Designing a minibinder against a Nannocystis tyrosine specific protein phosphatases domain-containing protein

Target, the Nannocystis tyrosine specific protein phosphatases domain-containing protein: MGSYRLTWRALAGGHLAIGHKPGRDLRAALAESGCTHVLSLLAEHEGASAAIGTPLRLPLATAEPPPAGRSPEIRALFAELQALLAGGARIYIHCSAGLHRTGLITRALLRFLGPSRPGALARLAELREATAEAATEPRLQWGEQFAGPDAPTGG

Starting minibinder: DEELEAIFAAIEAASDAVLAIGDPDAREAYYSALAENLANHPDGEIREELVLRFLSHISRRVSPIQFEVYSALLFDDLDEKSAEKVRRRWEEQQ

Predicted starting complex, target first:
Amino acid sequence: MGSYRLTWRALAGGHLAIGHKPGRDLRAALAESGCTHVLSLLAEHEGASAAIGTPLRLPLATAEPPPAGRSPEIRALFAELQALLAGGARIYIHCSAGLHRTGLITRALLRFLGPSRPGALARLAELREATAEAATEPRLQWGEQFAGPDAPTGG
Amino acid sequence: DEELEAIFAAIEAASDAVLAIGDPDAREAYYSALAENLANHPDGEIREELVLRFLSHISRRVSPIQFEVYSALLFDDLDEKSAEKVRRRWEEQQ
Repeated sequence: MGSYRLTWRALAGGHLAIGHKPGRDLRAALAESGCTHVLSLLAEHEGASAAIGTPLRLPLATAEPPPAGRSPEIRALFAELQALLAGGARIYIHCSAGLHRTGLITRALLRFLGPSRPGALARLAELREATAEAATEPRLQWGEQFAGPDAPTGG
Repeated sequence: DEELEAIFAAIEAASDAVLAIGDPDAREAYYSALAENLANHPDGEIREELVLRFLSHISRRVSPIQFEVYSALLFDDLDEKSAEKVRRRWEEQQ
């Protein structure tokens, strides 16, 4: 029967973890492990995430690929996350169960940070196997737009 | 008893409607919200029964990996005493 195990993976100079919306025990684990930032993907009507570290938000109503008009916003967020990771940040990303919306965004972020298409999916599985197993081809394909050429060059 | 059966009949009907749509995002939202609400039910004996029924319900409807995910979310909020009783009773029924 289930228990969530918070697992930090080294990435881009910092650490990343993914999972479900933090409840009592996970909030304590995040604080004890030095989480610096929480990125909530919860829609506005789903309420606020727990106050752990510095809050970040990218509200998503579904895990369907977002409209193209949102890509600049997401790209800017990815650049911010990259800078935070380079500074040693420990970032936790979640939606409700940490499966579909979390998988969509985290896999796209991994492509942005450098890993190849198959490498990003493998890295997602290392973060959370259940999240990688929930991935679908249209969502993986959507994330390809963020690969390499759009990575921040400094500044 | 009658309160528990009425609560769970409503839960099952809503679950079946969500499953019939075939939308994984709707299922995730429903089961996540339900798990949180049941873990925080104010009456400890009702909470334990509802949680056990929820676990039985999803064990027959979601993959083993998804069962681990939703049960982990449930136990994240469930008080330690209730969690111990639920785990013991679940193991006895398996």

All structures and binding effects here are predictions from computer models, not measurements.

1. E68S+Y70W+A72I+R87Q is made on the starting design, our first template. On binder helix 4, E68 hydrogen-bonds to the target's G2 backbone, Y70 grazes target A97, and A72 rests against target S3 and Y4. Binder E68 and R87 also touch target M1. The edits are predicted to hurt binding badly. No reliable bound arrangement emerges. Disturbed contacts with the target's N-terminus may be responsible, but no edit can be singled out.

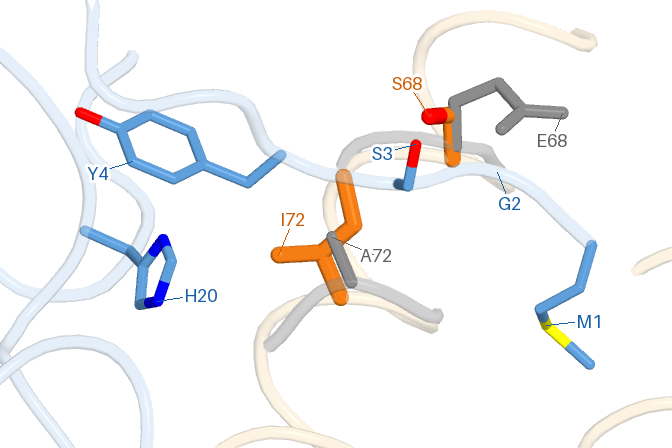
A72I and E68S near target M1, G2, S3 and Y4, with old side chains gray, new ones orange and target residues blue. Each close-up shows one of several predicted models, with close polar atoms joined by dashes; the discussion ignores those that don't recur across predictions.

2. S32N+L55E+E68H+A72M changes binder E68 and A72 again, along with S32, which skims target S96 and A97, and L55, which touches target M1. Set against the template, its predicted binding is far inferior. The model cannot place it with confidence, so there are no new contacts to explain why.

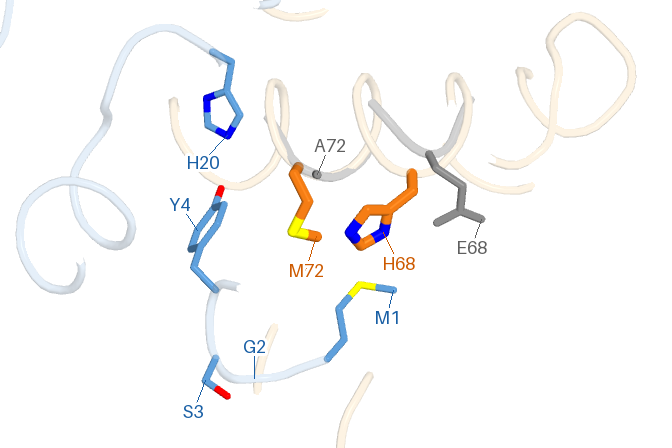
A72M and E68H near target M1, G2, S3 and Y4.

3. In P24L+E28L+Y70H+F75L, the original E28, on binder helix 2, hydrogen-bonds to target S96, H100 and the A97 backbone. Binder P24 and Y70 brush target H100 and A97 respectively, and F75 meets target M1. Of the two designs, the better predicted binder is the template, by far. Binder L28 touches target H100 without those hydrogen bonds, L75 keeps target M1, and L24 and H70 find no lasting partner. Losing the carboxylate is one plausible cause.

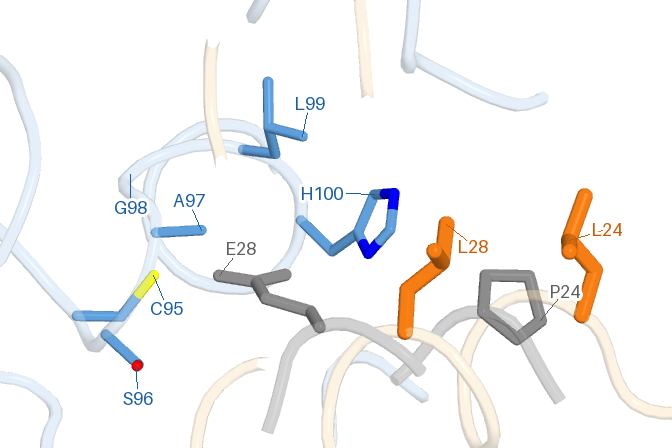
E28L and P24L beside target C95 through H100.

4. V69N replaces a helix 4 valine that sits against target L99 and R128. The prediction is a much poorer binder than the template, with no dependable placement. Asparagine is similar in size but polar, so the likely problem is an amide against leucine and the nonpolar stem of arginine, giving up water with little in return.

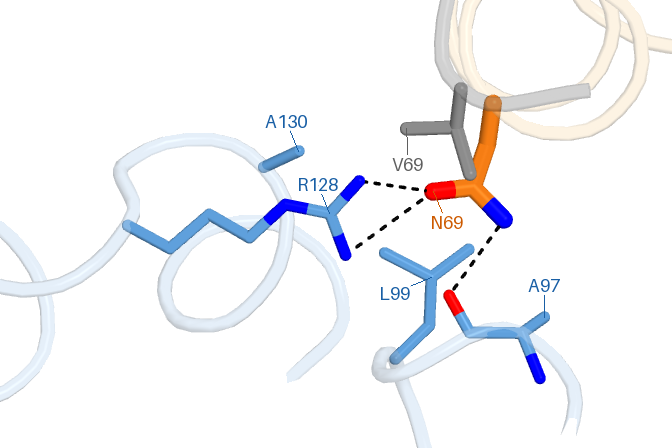
V69N with target A97, L99, R128 and A130.

5. E28P+E68M+Y70E+F75Y alters binder E28 and Y70, both near target A97, and binder E68 and F75, both against target M1. Predicted affinity comes out far behind the template's. How the mutant would sit is unresolved. Proline cannot make glutamate's hydrogen bonds and may distort helix 2, though the other edits could matter too.

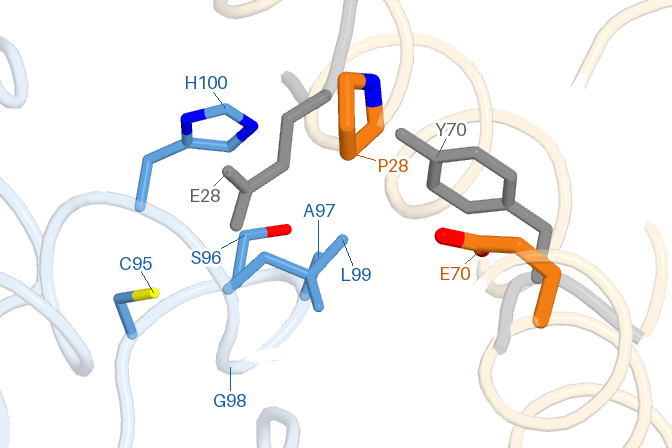
E28P and Y70E beside target C95 through H100.

6. E28Y changes only the glutamate that bonds to target S96, A97 and H100. The mutant is predicted to associate less readily than the template. The ring lies against target A97, L99 and H100, but the hydrogen bonds vanish, as does binder D25's salt bridge to target R139. This target segment resembles a phosphate-binding loop, which would explain why an aromatic ring does not make up for an anion.

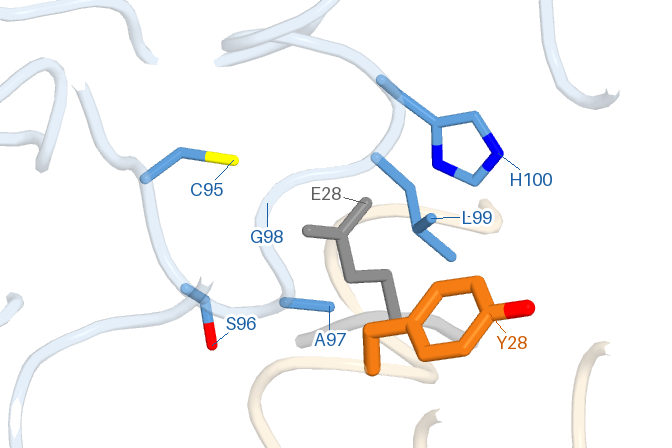
E28Y beside target C95 through H100.

7. E36D+E68D+L73H+D76E resizes three acids and replaces a leucine. Binder E36 grazes target K21, E68 holds target M1 and G2, and L73 touches target H20. Binder D76 hydrogen-bonds to target H20 and the backbone of target G23, D25 and L26. In the model, the edits greatly weaken binding, and no trustworthy complex results. Keeping the acids' charges may be insufficient when hydrogen bonds depend on reach, although L73H could also be responsible.

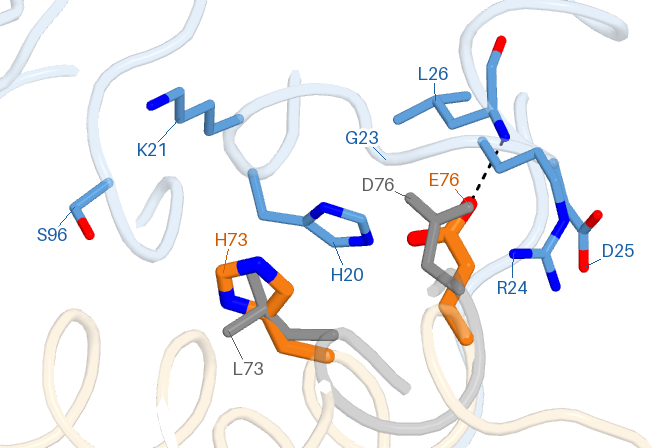
D76E and L73H near target H20, G23, D25 and L26.

8. E28R+A72K+L73Q+E80A replaces the glutamate at target S96 and H100, the alanine at target S3 and Y4, the leucine at target H20, and a helix 5 glutamate just reaching target R24. Next to the template, computed binding is far inferior. The bound geometry is uncertain, but a positive residue at binder position 28 probably suits an anion-friendly site poorly.

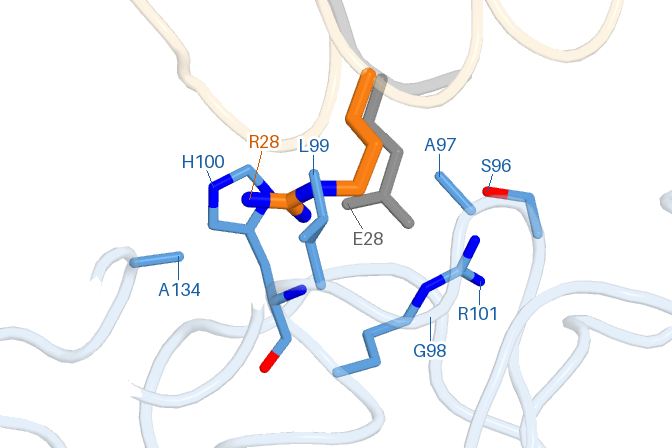
E28R, laid onto the earlier design's pose, near target S96 through R101.

9. P24G replaces a helix 2 proline that only brushes target H100. Between template and mutant, the better predicted binder is the mutant, by a wide margin. Glycine hardly touches the target either, but binder D25 now meets target H100, and binder E28 adds a hydrogen bond to the target's L99 backbone. Binder D25 loses both its salt bridge to target R139 and its like-charge proximity to target E64, which binder D23 now approaches. Removing the rigid ring may let the helix seat E28 better. This becomes the template.

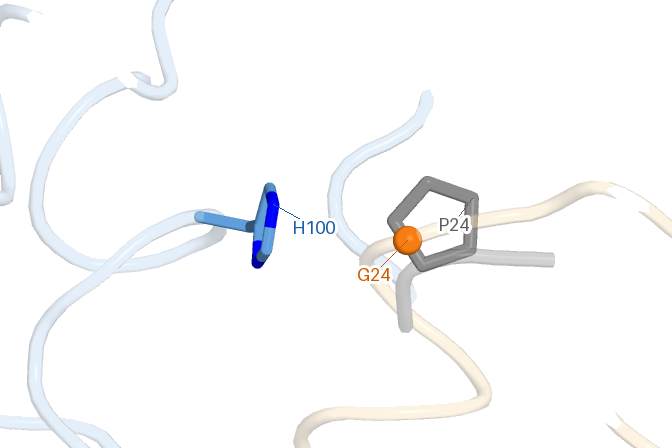
P24G beside target H100.

10. A14E+G24P+S63T+Q66I restores that proline, changes binder A14 and S63, which have no regular target partners, and replaces Q66, which touches target L99. This is expected to be a much poorer binder than the template. Binder I66 keeps the contact, but E28 loses its bond to the target's L99 backbone. That reversal makes proline the leading suspect, without isolating it.

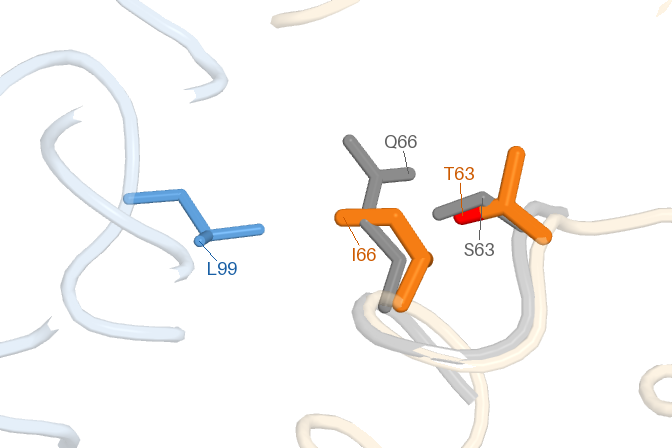
Q66I and S63T with target L99.

11. L55F enlarges a helix 3 residue that scarcely reaches target M1. Modelled affinity falls far behind the template's. The ring does settle against M1, but binder E28 loses its hydrogen bond to target S96, and binder D25 and S32 lose packing with target H100 and S96 respectively. Extra bulk here may shift helix 2 in its site.

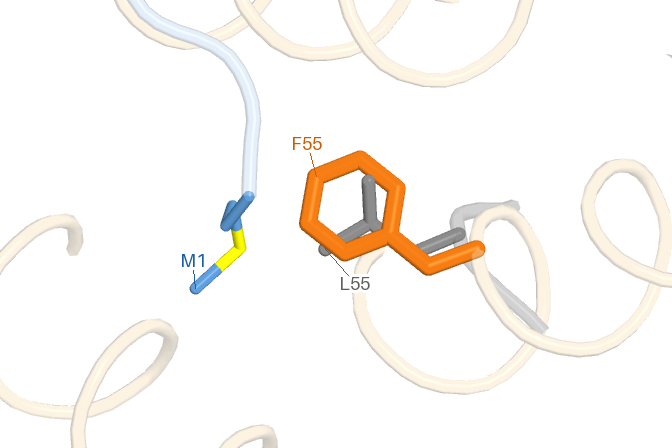
L55F beside target M1.

12. Y70L replaces a helix 4 tyrosine that, in the current template, rests against target A97. The mutant is predicted to associate far less readily. Leucine makes no persistent target contact, and binder D25 trades packing with target T62 and H100 for a hydrogen bond to H100. The ring's longer reach probably helps support this part of the interface.

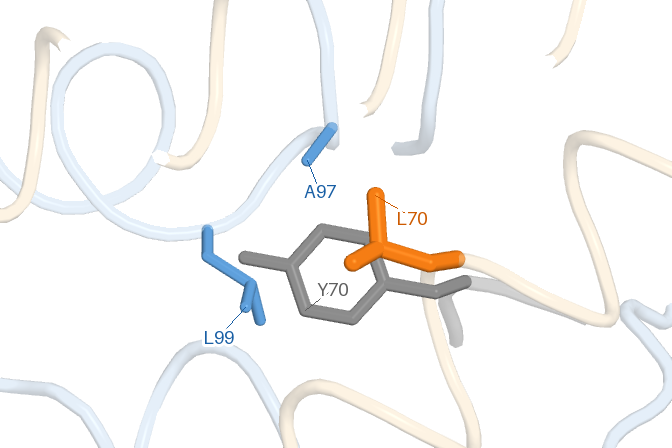
Y70L with target A97 and L99.

13. I21L+A29R+L73V+D77F spans three helices. Binder I21 has no stable target contact, A29 grazes target S96, L73 touches target H20, and D77 hydrogen-bonds with target R24. Together the edits are predicted to help binding. Binder V73 contacts both target H20 and A97, F77 lies against target K21 and G23, and R29 meets target R101 despite their like charges. L21 remains uninvolved. Broader packing may outweigh the lost hydrogen bonds, but the credit belongs to the set, and all four join P24G in the template.

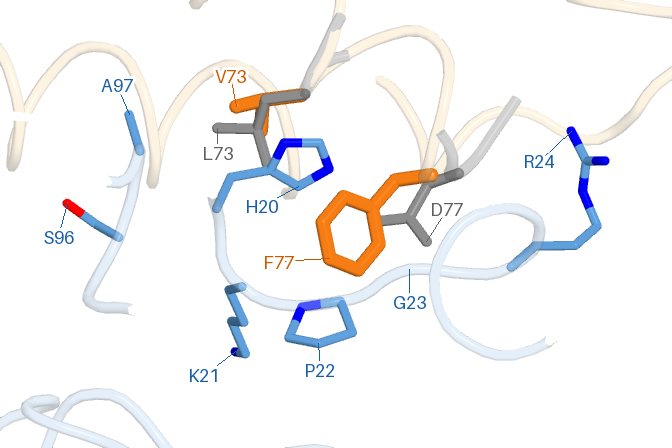
L73V and D77F near target H20, K21, G23 and A97.

14. E28H replaces a glutamate that now hydrogen-bonds to target S96, H100 and the backbone from A97 through H100. Against the template, predicted binding is far inferior. Histidine touches target L99 and H100 but makes none of those bonds. As with tyrosine, a ring seems unable to replace a carboxylate accepting hydrogen bonds from backbone NH groups.

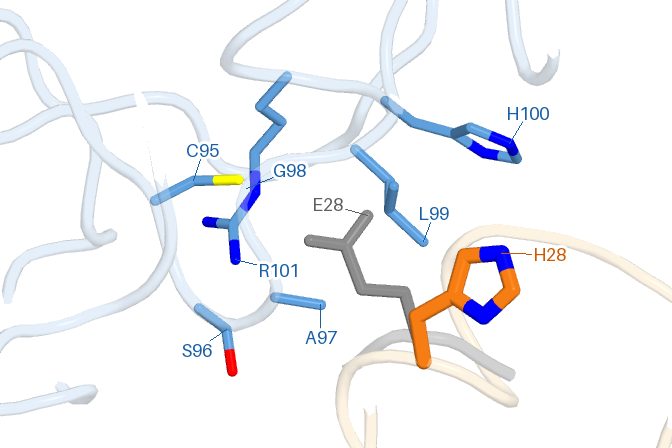
E28H beside target C95 through R101.

15. R29Y+E68I+F77V+W90Y changes the binder's arginine at target R101, its glutamate bonded to the target's M1 and G2 backbone, its phenylalanine at target K21 and G23, and its tryptophan at target M1. Of the two designs, the template is much the better predicted binder. Binder Y29 reaches target E46 and Y90 keeps target M1, but I68 loses the hydrogen bonds and V77 only skims target G23. Binder E28 also loses a bond to target H100. These losses may add up.

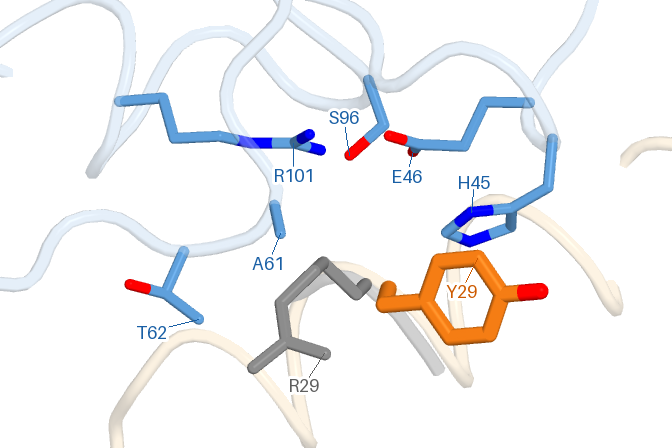
R29Y with target E46, A61, S96 and R101.

16. E28S+S71G+F75L+D76L replaces both backbone-binding acids E28 and D76, plus binder S71, which hydrogen-bonds to target G2, and F75, which touches target M1 and G2. Computed affinity trails the template's by a long way. The model finds no convincing placement, plausibly because polar anchors disappear from several patches at once.

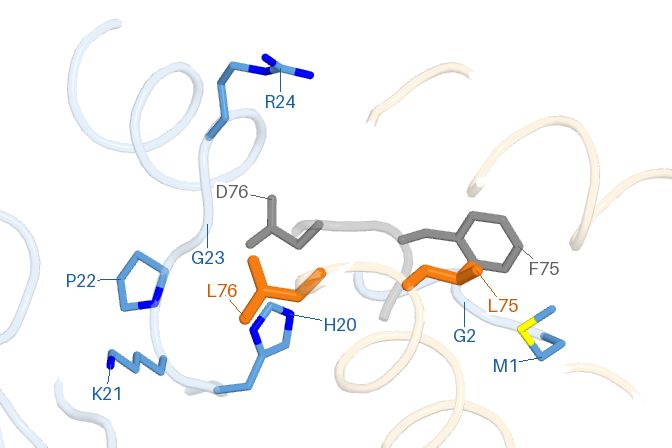
D76L and F75L near target M1, G2 and H20 through R24.

17. A72E lengthens a helix 4 residue nestled against target G2, S3 and Y4. The mutant is predicted to associate about as readily as the template. Glutamate keeps target Y4 and forms a salt bridge with target R128, while some packing against target M1, G2 and S3 is lost. Gain and loss may cancel, and the template keeps alanine.

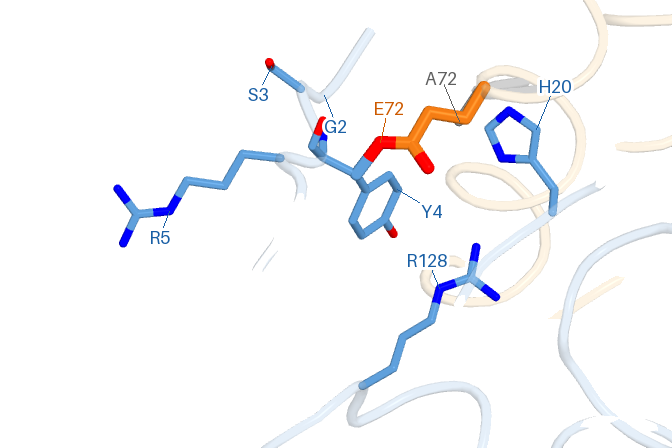
A72E with target G2, S3, Y4 and R128.

The best design overall is mutant 13, which carries I21L+P24G+A29R+L73V+D77F and is predicted to bind far better than the start, with a confidently modelled interface.

Final sequence: DEELEAIFAAIEAASDAVLALGDGDARERYYSALAENLANHPDGEIREELVLRFLSHISRRVSPIQFEVYSAVLFDFLDEKSAEKVRRRWEEQQ

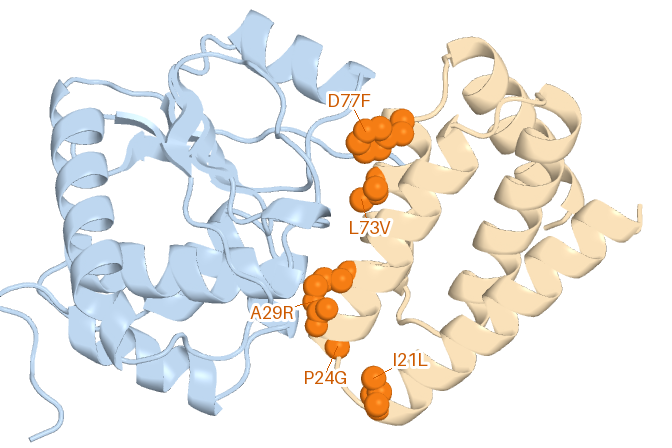
The final complex, with the target pale blue, the binder pale orange and side chains that differ from the start as orange spheres.

The predictions most clearly favor glutamate at binder position 28, hydrogen-bonding into target S96 through H100. Every replacement falls behind, including tyrosine and histidine tried alone. Nearby, they favor glycine over proline at 24, apparently for its effect on neighboring contacts.

On helix 4, they favor nonpolar V69 against target L99 and R128, and the reach of Y70 toward target A97. Binder V73 and F77 add packing, though they are supported only as a set with L21 and R29. Binder E68 and S71 hydrogen-bond to the target's N-terminal backbone, D76 bonds to target H20 and G23 through L26, and aromatic F67, F75 and W90 gather around target M1. These look worth keeping, although none is tested alone.

The predictions argue against removing the carboxylate at 28, putting a polar amide at 69, shortening 70 to leucine or enlarging 55 to phenylalanine. Position 72 accepts glutamate without predicted benefit. Here, a new contact seems to pay only when the hydrogen bonds around binder E28 survive it.